The target is an iron chaperone from Bifidobacterium tsurumiense.

Target sequence: MTENAVDAKLIEEYIAEQPEERQAILRKVHETIDAAIGQYTATMAYGMPTYRGRRNIIHFASQKHLLGIYPGSQAIVQFAEELKPYKTSKGAIQFPFDKPIPYELIGRIAKWGYGQQS

Starting binder: MILFVEQKGDKLIVKMKAKYGGKTYNATVWAEYEDGKYKFVVQIDDDDDDDDGDPLPISFIEVPLPKGTSQESLIKIIRKLLPEILKEELSQ

Backbone model:
Amino acid sequence: MTENAVDAKLIEEYIAEQPEERQAILRKVHETIDAAIGQYTATMAYGMPTYRGRRNIIHFASQKHLLGIYPGSQAIVQFAEELKPYKTSKGAIQFPFDKPIPYELIGRIAKWGYGQQS
Amino acid sequence: MILFVEQKGDKLIVKMKAKYGGKTYNATVWAEYEDGKYKFVVQIDDDDDDDDGDPLPISFIEVPLPKGTSQESLIKIIRKLLPEILKEELSQ
Repeated sequence: MTENAVDAKLIEEYIAEQPEERQAILRKVHETIDAAIGQYTATMAYGMPTYRGRRNIIHFASQKHLLGIYPGSQAIVQFAEELKPYKTSKGAIQFPFDKPIPYELIGRIAKWGYGQQS
Repeated sequence: MILFVEQKGDKLIVKMKAKYGGKTYNATVWAEYEDGKYKFVVQIDDDDDDDDGDPLPISFIEVPLPKGTSQESLIKIIRKLLPEILKEELSQ
């Protein structure tokens, strides 16, 4: 088993604990972030799946009615125009589960965050 | 009202109840040190047993603080943050 396979187990275990109807969406979120960034360690921080390079890059959480994406405040400022349709706060983006999840946007946010670490 | 406190090194978890607008909420707060700051992640759920309400979005707040800031100080900050988060999220 590779190092990446061990890391992916933590995130898969989190996803398996979520309601069945959400699991496909959450797996695609993980696959999208994994494909968008380079080297990272998968871990649990703040009770959330976390992608850590030299520091934490992005987190996600499954909430009752929404997917939370937590890329940090700089990413939210950077993508503010594209995030206008969504509710945001300083470090959080809310994607309702009853609407299409913008996987391509999530991937670009993660890639940008990966590129900002030095 | 604090129900639970656990700390391992720079990582603190607090579970507590808070009141706002005549309603009681359950809060879980993680605090972790990173790069000259403590990052506070706050998860608030309605204490009401029915599940038809929306949980509040998770809040992510950074506070510049030195590494090793005492548990007492971190809890004081959490007690200030929680009413502010409730007011902001519930007054919309």

All structures and binding effects described here were predicted by computation, and none was measured.

The first variant was V41A/I58M. In the starting binder, Val41 rested against the target's Tyr46, and Ile58 against its Gln63 and Tyr70. Predicted affinity hardly moved, so the starting design stayed. Ala41 still reached Tyr46, while Met58 kept Tyr70 and traded Gln63 for the target's Met48. The smaller side chain and the more flexible one apparently offered packing about as good as before.

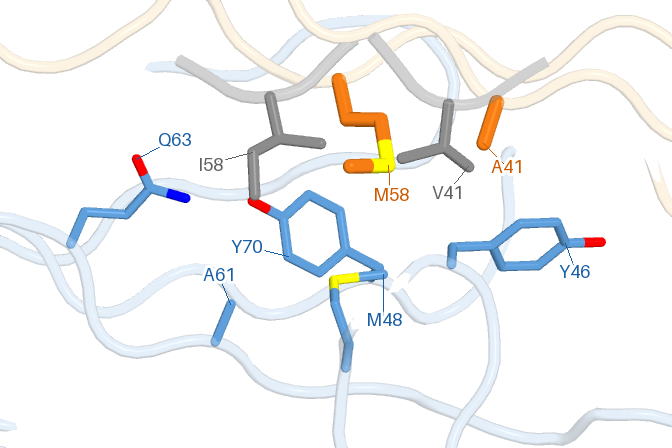
V41A/I58M near target Tyr46, Met48, Gln63 and Tyr70, with old side chains in gray, new ones in orange and target residues in blue. Only one of the repeated predictions is pictured each time, with dashes for its possible hydrogen bonds; the text goes by what most predictions agree on, which may be fewer bonds.

F60M/Q92R changed the binder's Phe60, which lay on target Tyr46, and Gln92, a loop residue with no steady contact. Predicted affinity increased, and this became the best design so far. Met60 packed against target Tyr70 and formed a backbone-to-backbone hydrogen bond with Gly91, while Arg92 only grazed the target's Lys87 and Thr88. A flexible methionine may have let its strand settle closer to the target than a rigid ring did, though neither substitution was tested alone.

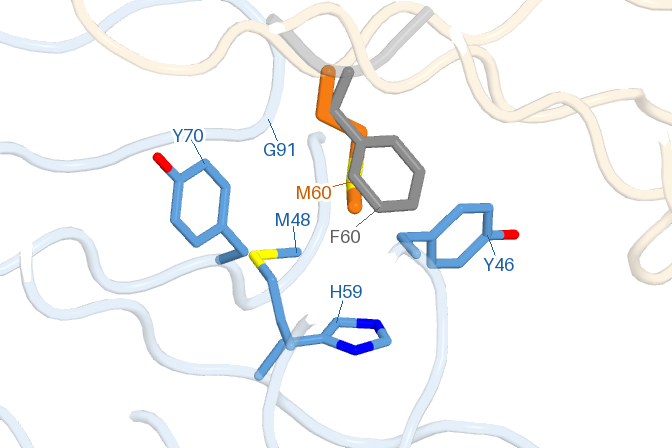
F60M with target Tyr46, His59, Tyr70 and Gly91.

On that new background came D35W/I58Y. The binder's Asp35 formed a salt bridge with target Arg55, and Ile58 both packed against and made backbone hydrogen bonds to Gln63 and Tyr70. The pair was expected to hurt and was dropped. Trp35 lay against Arg55 but could not pair with its charge. Tyr58 added contact with target Met48 and lost the bond to Gln63. The extra aromatic surface probably did not repay the lost polar interactions.

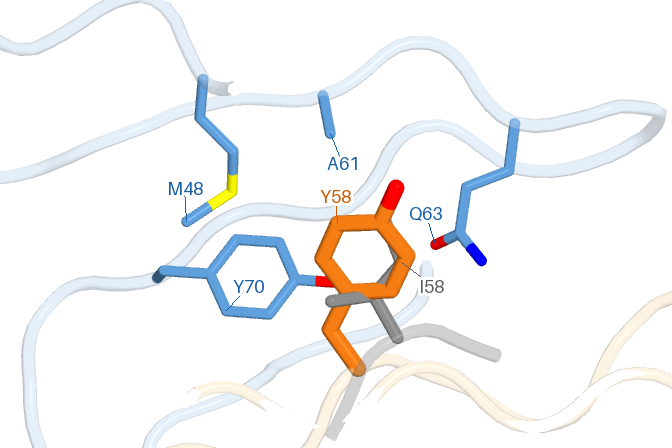
I58Y with target Met48, Gln63 and Tyr70.

W30R/E34D altered two residues on one binder strand. Trp30 covered the target's Tyr46 and Gly47, and Glu34 hydrogen-bonded to Tyr46 and Asn56. Predicted affinity rose, and both substitutions were kept. The binder shifted on the target, with Arg30 still against Tyr46 and the binder's Glu32 gaining a backbone hydrogen bond to that residue. Asp34 formed a salt bridge with target Arg52, packed against Arg55 and Asn56, and bonded to both the side chain and backbone of Asn56. The shorter acid seemed to fit this basic, polar patch better, although Arg30 and the shift may have contributed.

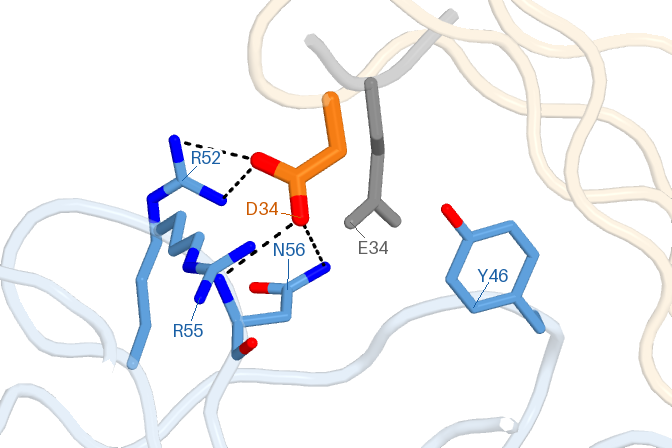
E34D with target Tyr46, Arg52, Arg55 and Asn56.

Next was E32P/K37I. The binder's Glu32 packed on target Ala45 and Tyr46 and hydrogen-bonded to Tyr46, whereas Lys37 had no consistent partner. The result was a large decrease in predicted affinity. The binder moved again, leaving Pro32 only just in reach of Tyr46 and Ile37 brushing the target's Arg55 and Gln74. The binder's Asp34 also lost contacts with target Asn56. Proline lacks a backbone NH and sits poorly in a strand, making it the likelier culprit.

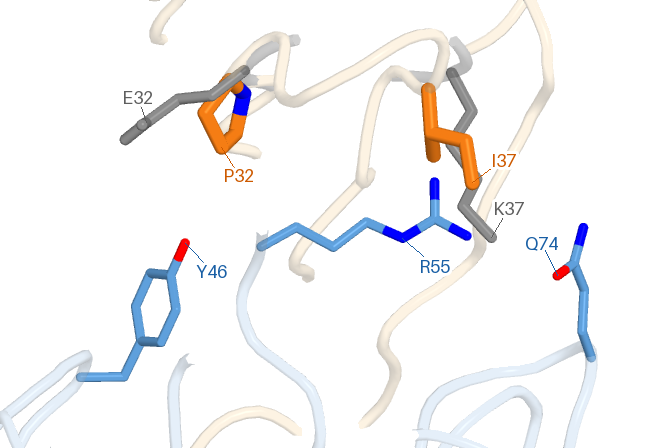
E32P/K37I near target Tyr46, Arg55 and Gln74, with the old binder overlaid on the new pose.

D34N/L56F replaced the binder's Asp34, which engaged target Arg52, Arg55 and Asn56, and Leu56, whose backbone bonded to target Gln63. This was expected to hurt badly. Phe56 preserved the backbone bond, but Asn34 retained only a faint contact with Arg55. Asparagine is nearly the size of aspartate, so the missing charge was a plausible cause, with the caveat that the bulkier Phe56 came along with it.

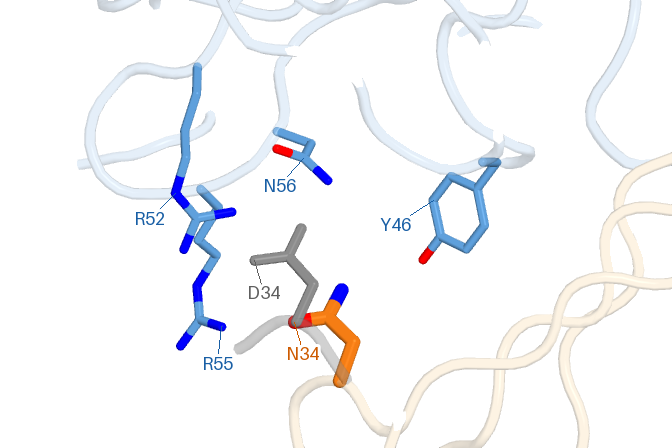
D34N with target Arg52, Arg55 and Asn56.

In E32L/D34Q, the binder's Glu32, on target Ala45 and Tyr46, was exchanged together with Asp34, the partner of target Arg52, Arg55 and Asn56. Predicted affinity fell steeply. Leu32 still packed on Tyr46 but made no hydrogen bonds to it, and Gln34 held on to Asn56 while losing both arginines. Nonpolar packing and a neutral amide were apparently poor replacements for the interactions of these two acids.

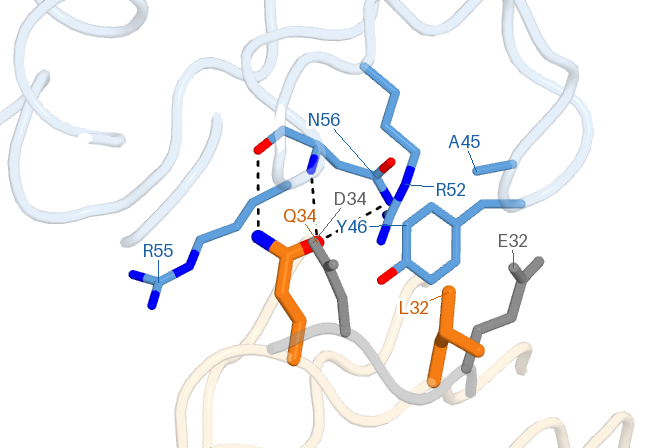
E32L/D34Q with target Ala45, Tyr46, Arg52, Arg55 and Asn56.

G53K/P57A involved the binder's Gly53, a loop residue with no regular contact, and Pro57, which touched target Gln94. The substitutions were expected to help, giving a new best design so far. Their own contacts did not explain why, since Lys53 merely skimmed target Lys64 and Ala57 had no steady partner. Elsewhere, however, the binder's Val41 reached target Tyr70, Asp54 bonded to the backbone of His65, and Pro55 packed on Gln63. Replacing a glycine and a proline may have let the backbone seat its other residues better.

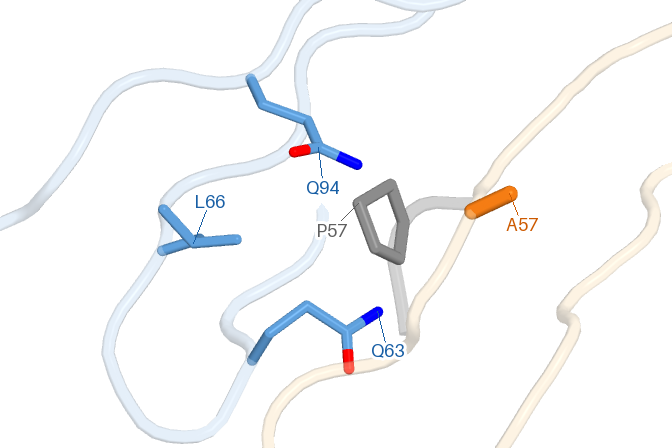
P57A with target Gln63, Leu66 and Gln94.

D34V/I61Q swapped out the binder's Asp34, still paired with target Arg52 and bonded to Asn56, and Ile61, which leaned on target Lys90. Predicted affinity decreased sharply. Val34 made only glancing contact with Tyr46, Arg52 and Asn56, and Gln61 was left at the fringe of Lys90. The binder's Asp35 took over the Arg52 salt bridge but gave up its own with Arg55, which suggested that one acid could not do the work of two.

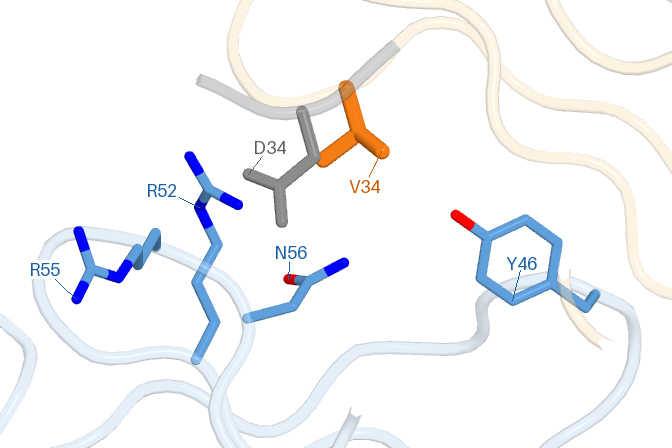
D34V with target Tyr46, Arg52, Arg55 and Asn56.

D34W/V41I changed Asp34 at the same arginine patch, along with the binder's Val41, which contacted target Tyr46, Met48 and Tyr70. Here the expected harm was severe. Trp34 spread over the target's Ala45, Tyr46, Arg52 and Asn56 without a salt bridge or hydrogen bond, and Ile41 kept only Tyr46. Every variant that removed the charge at position 34 had fared far worse. Each carried a second substitution, but together they pointed to a need for a carboxylate there.

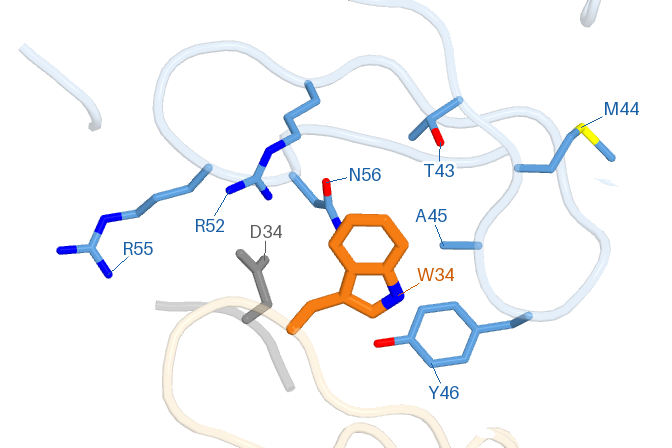
D34W with target Ala45, Tyr46, Arg52, Arg55 and Asn56.

D52T/D54V turned to the binder's acidic loop. Asp52 lightly touched target Lys64 and His65, while Asp54 hydrogen-bonded to both and also packed against them and Leu66. Predicted affinity went down. Thr52 stayed at the edge of Lys64, and Val54 kept some packing on His65 and Leu66 but none of the hydrogen bonds. The loop probably missed an acceptor for the target's backbone NH groups and histidine.

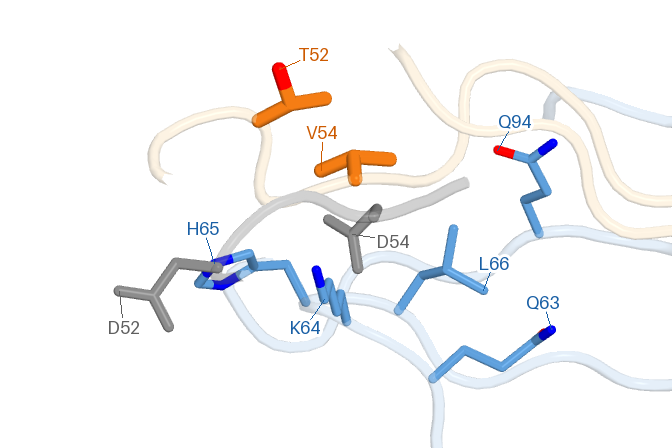
D52T/D54V with target Lys64, His65 and Leu66.

K39V/L56V replaced the binder's Lys39, which lay along target Tyr46, and Leu56, whose backbone now bonded to target Lys87. An increase in predicted affinity made this the best design so far. Val39 still packed on Tyr46, and Val56 only grazed Lys87. The binder's Gln43 gained a hydrogen bond to target Gln63 and its Glu89 a salt bridge with Lys87, although Glu32 lost its backbone bond to Tyr46. Valine favors strands, and both positions lay in strands, so a steadier sheet was one possible reason.

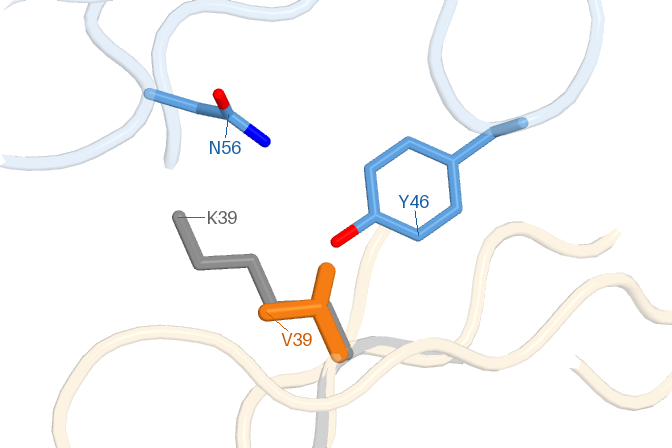
K39V with target Tyr46 and Asn56.

Y20F/D52E paired the binder's Tyr20, which had no steady contact, with Asp52, on the margin of target Lys64 and His65. Predicted affinity was essentially unchanged, and neither was adopted. Phe20 remained out of contact and Glu52 remained marginal, as might be expected of conservative changes outside the main interface.

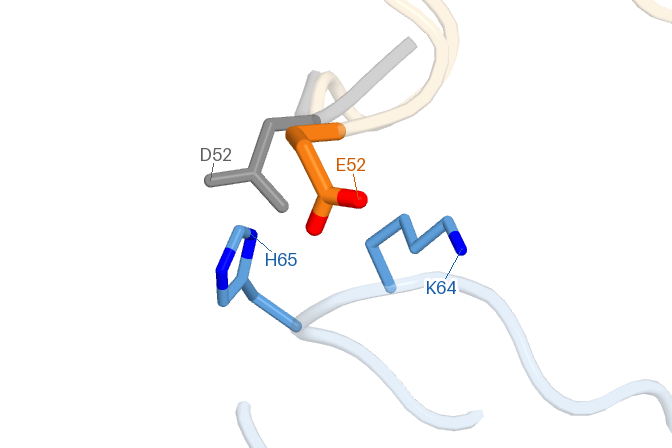
D52E with target Lys64 and His65.

In G21E/S59A, the binder's Gly21 began with no target partner, and Ser59 with faint contacts to target Tyr70, Ser89, Lys90 and Ala92. The variant was expected neither to help nor to hurt. Glu21 found no partner either, and Ala59 kept the same light contacts, suggesting that the serine hydroxyl contributed little.

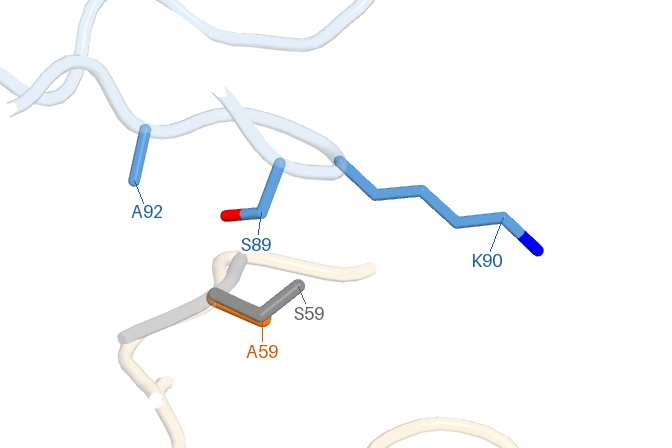
S59A with target Ser89, Lys90 and Ala92.

I58L/E62I changed the binder's Ile58, by now packed against target Tyr70, Ala92 and Gln94 with its backbone bonded to Ser89, and Glu62, loosely adjoining target Gly72 and Ser73. Predicted affinity declined. Leu58 kept Ser89 and Gln94 and picked up Gln63, but lost Tyr70 and Ala92, while Ile62 had no steady contact. Shape may have mattered at position 58, since leucine branches farther from the backbone than isoleucine does.

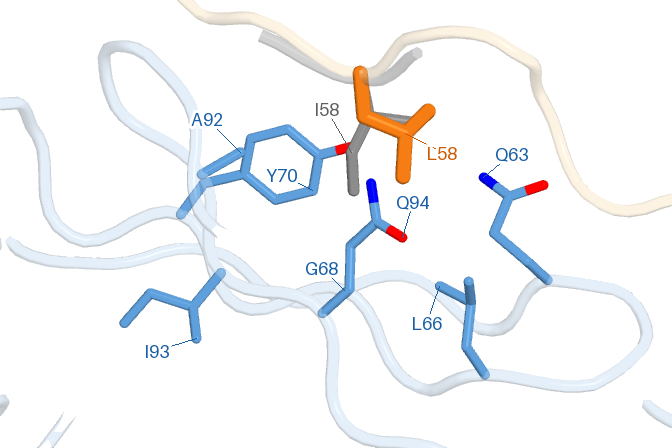
I58L with target Gln63, Tyr70, Ala92 and Gln94.

K19E/S59A combined a charge reversal at the binder's Lys19, which had no regular target contact, with another change to Ser59, lightly touching target Tyr70, Ser89, Lys90 and Ala92. Predicted affinity stayed about level, so the variant was set aside. Glu19 did not engage the target and Ala59 again mirrored the serine, supporting the idea that either small residue would serve at position 59.

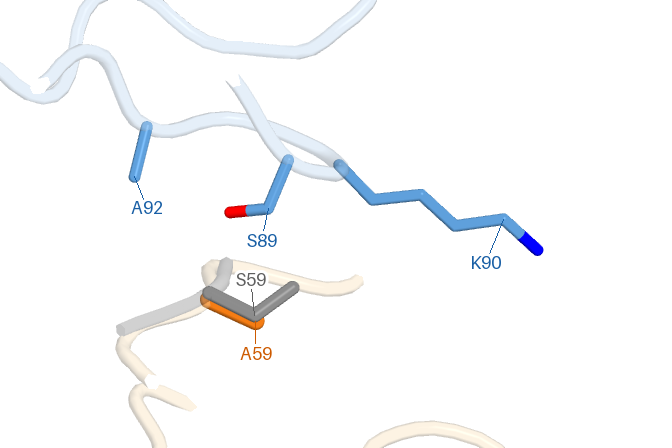
S59A beside target Ser89, Lys90 and Ala92.

D35P/I61F replaced the binder's Asp35, resting on target Arg55, and Ile61, resting on target Lys90. These changes were expected to hurt. Pro35 only skirted the target's Arg52, Arg54 and Arg55, while the binder's Lys37 came close to the like-charged Arg55. Phe61 kept its contact with Lys90, but the binder's Arg92 lost a bond to the backbone of target Thr88. As with D35W, removing an acid beside these arginines was a likely cost.

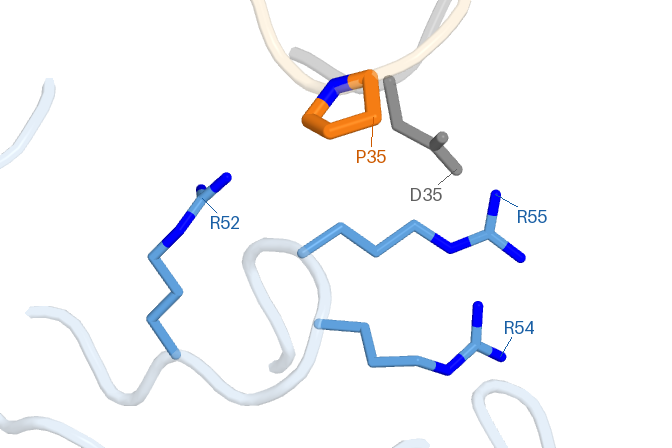
D35P with target Arg52, Arg54 and Arg55.

D51A/D52E changed the binder's Asp51, at the edge of target Lys64, and Asp52, just reaching Lys64 and His65. There was no appreciable change in predicted affinity. Ala51 lost contact, while Glu52 packed on Lys64 and formed a salt bridge with it. A bridge on a flexible loop may have been worth little, or the loss of Asp51 may have offset it.

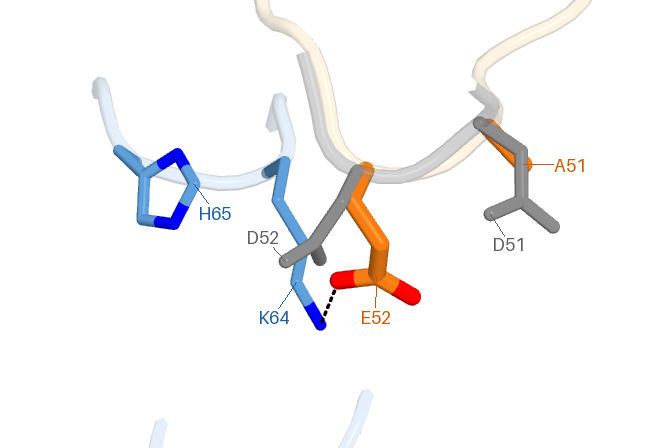
D51A/D52E with target Lys64 and His65.

The best design overall was therefore the one reached with K39V/L56V, carrying W30R/E34D/K39V/G53K/L56V/P57A/F60M/Q92R. Its predicted affinity was far higher than that of the starting binder, and its interface was modelled with confidence.

Final binder: MILFVEQKGDKLIVKMKAKYGGKTYNATVRAEYDDGKYVFVVQIDDDDDDDDKDPVAISMIEVPLPKGTSQESLIKIIRKLLPEILKEELSR

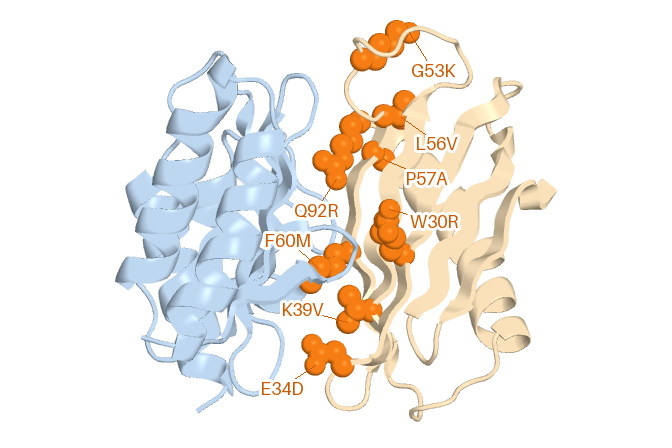
The final complex, with the target in pale blue, the binder in pale orange and side chains that differ from the start as orange spheres.

Most clearly, the predictions favored aspartate at binder position 34, pairing with target Arg52 and hydrogen-bonding to Asn56, with Asp35 beside Arg55. They also favored keeping Glu32 against the target's Ala45 and Tyr46, and Asp54 against the backbone of Lys64 and His65. Variants with neutral residues at these positions all lost predicted affinity, including those with proline at 32 or 35.

The rest of the interface favored moderately sized, mostly nonpolar side chains. The binder's Val39 and Val41, together with Arg30, lay against target Tyr46, while Val41, Ile58 and Met60 gathered around Tyr70 and Ile61 rested on Lys90. The backbone at binder positions 58 and 60 bonded to the target's Ser89 and Gly91. Methionine was tolerated at 58, but variants with tyrosine or leucine there were expected to hurt. Since substitutions always came in pairs, these preferences remained inferences, but overall the predictions favored keeping the acids at the target's basic patches and avoiding extra aromatic bulk in their place.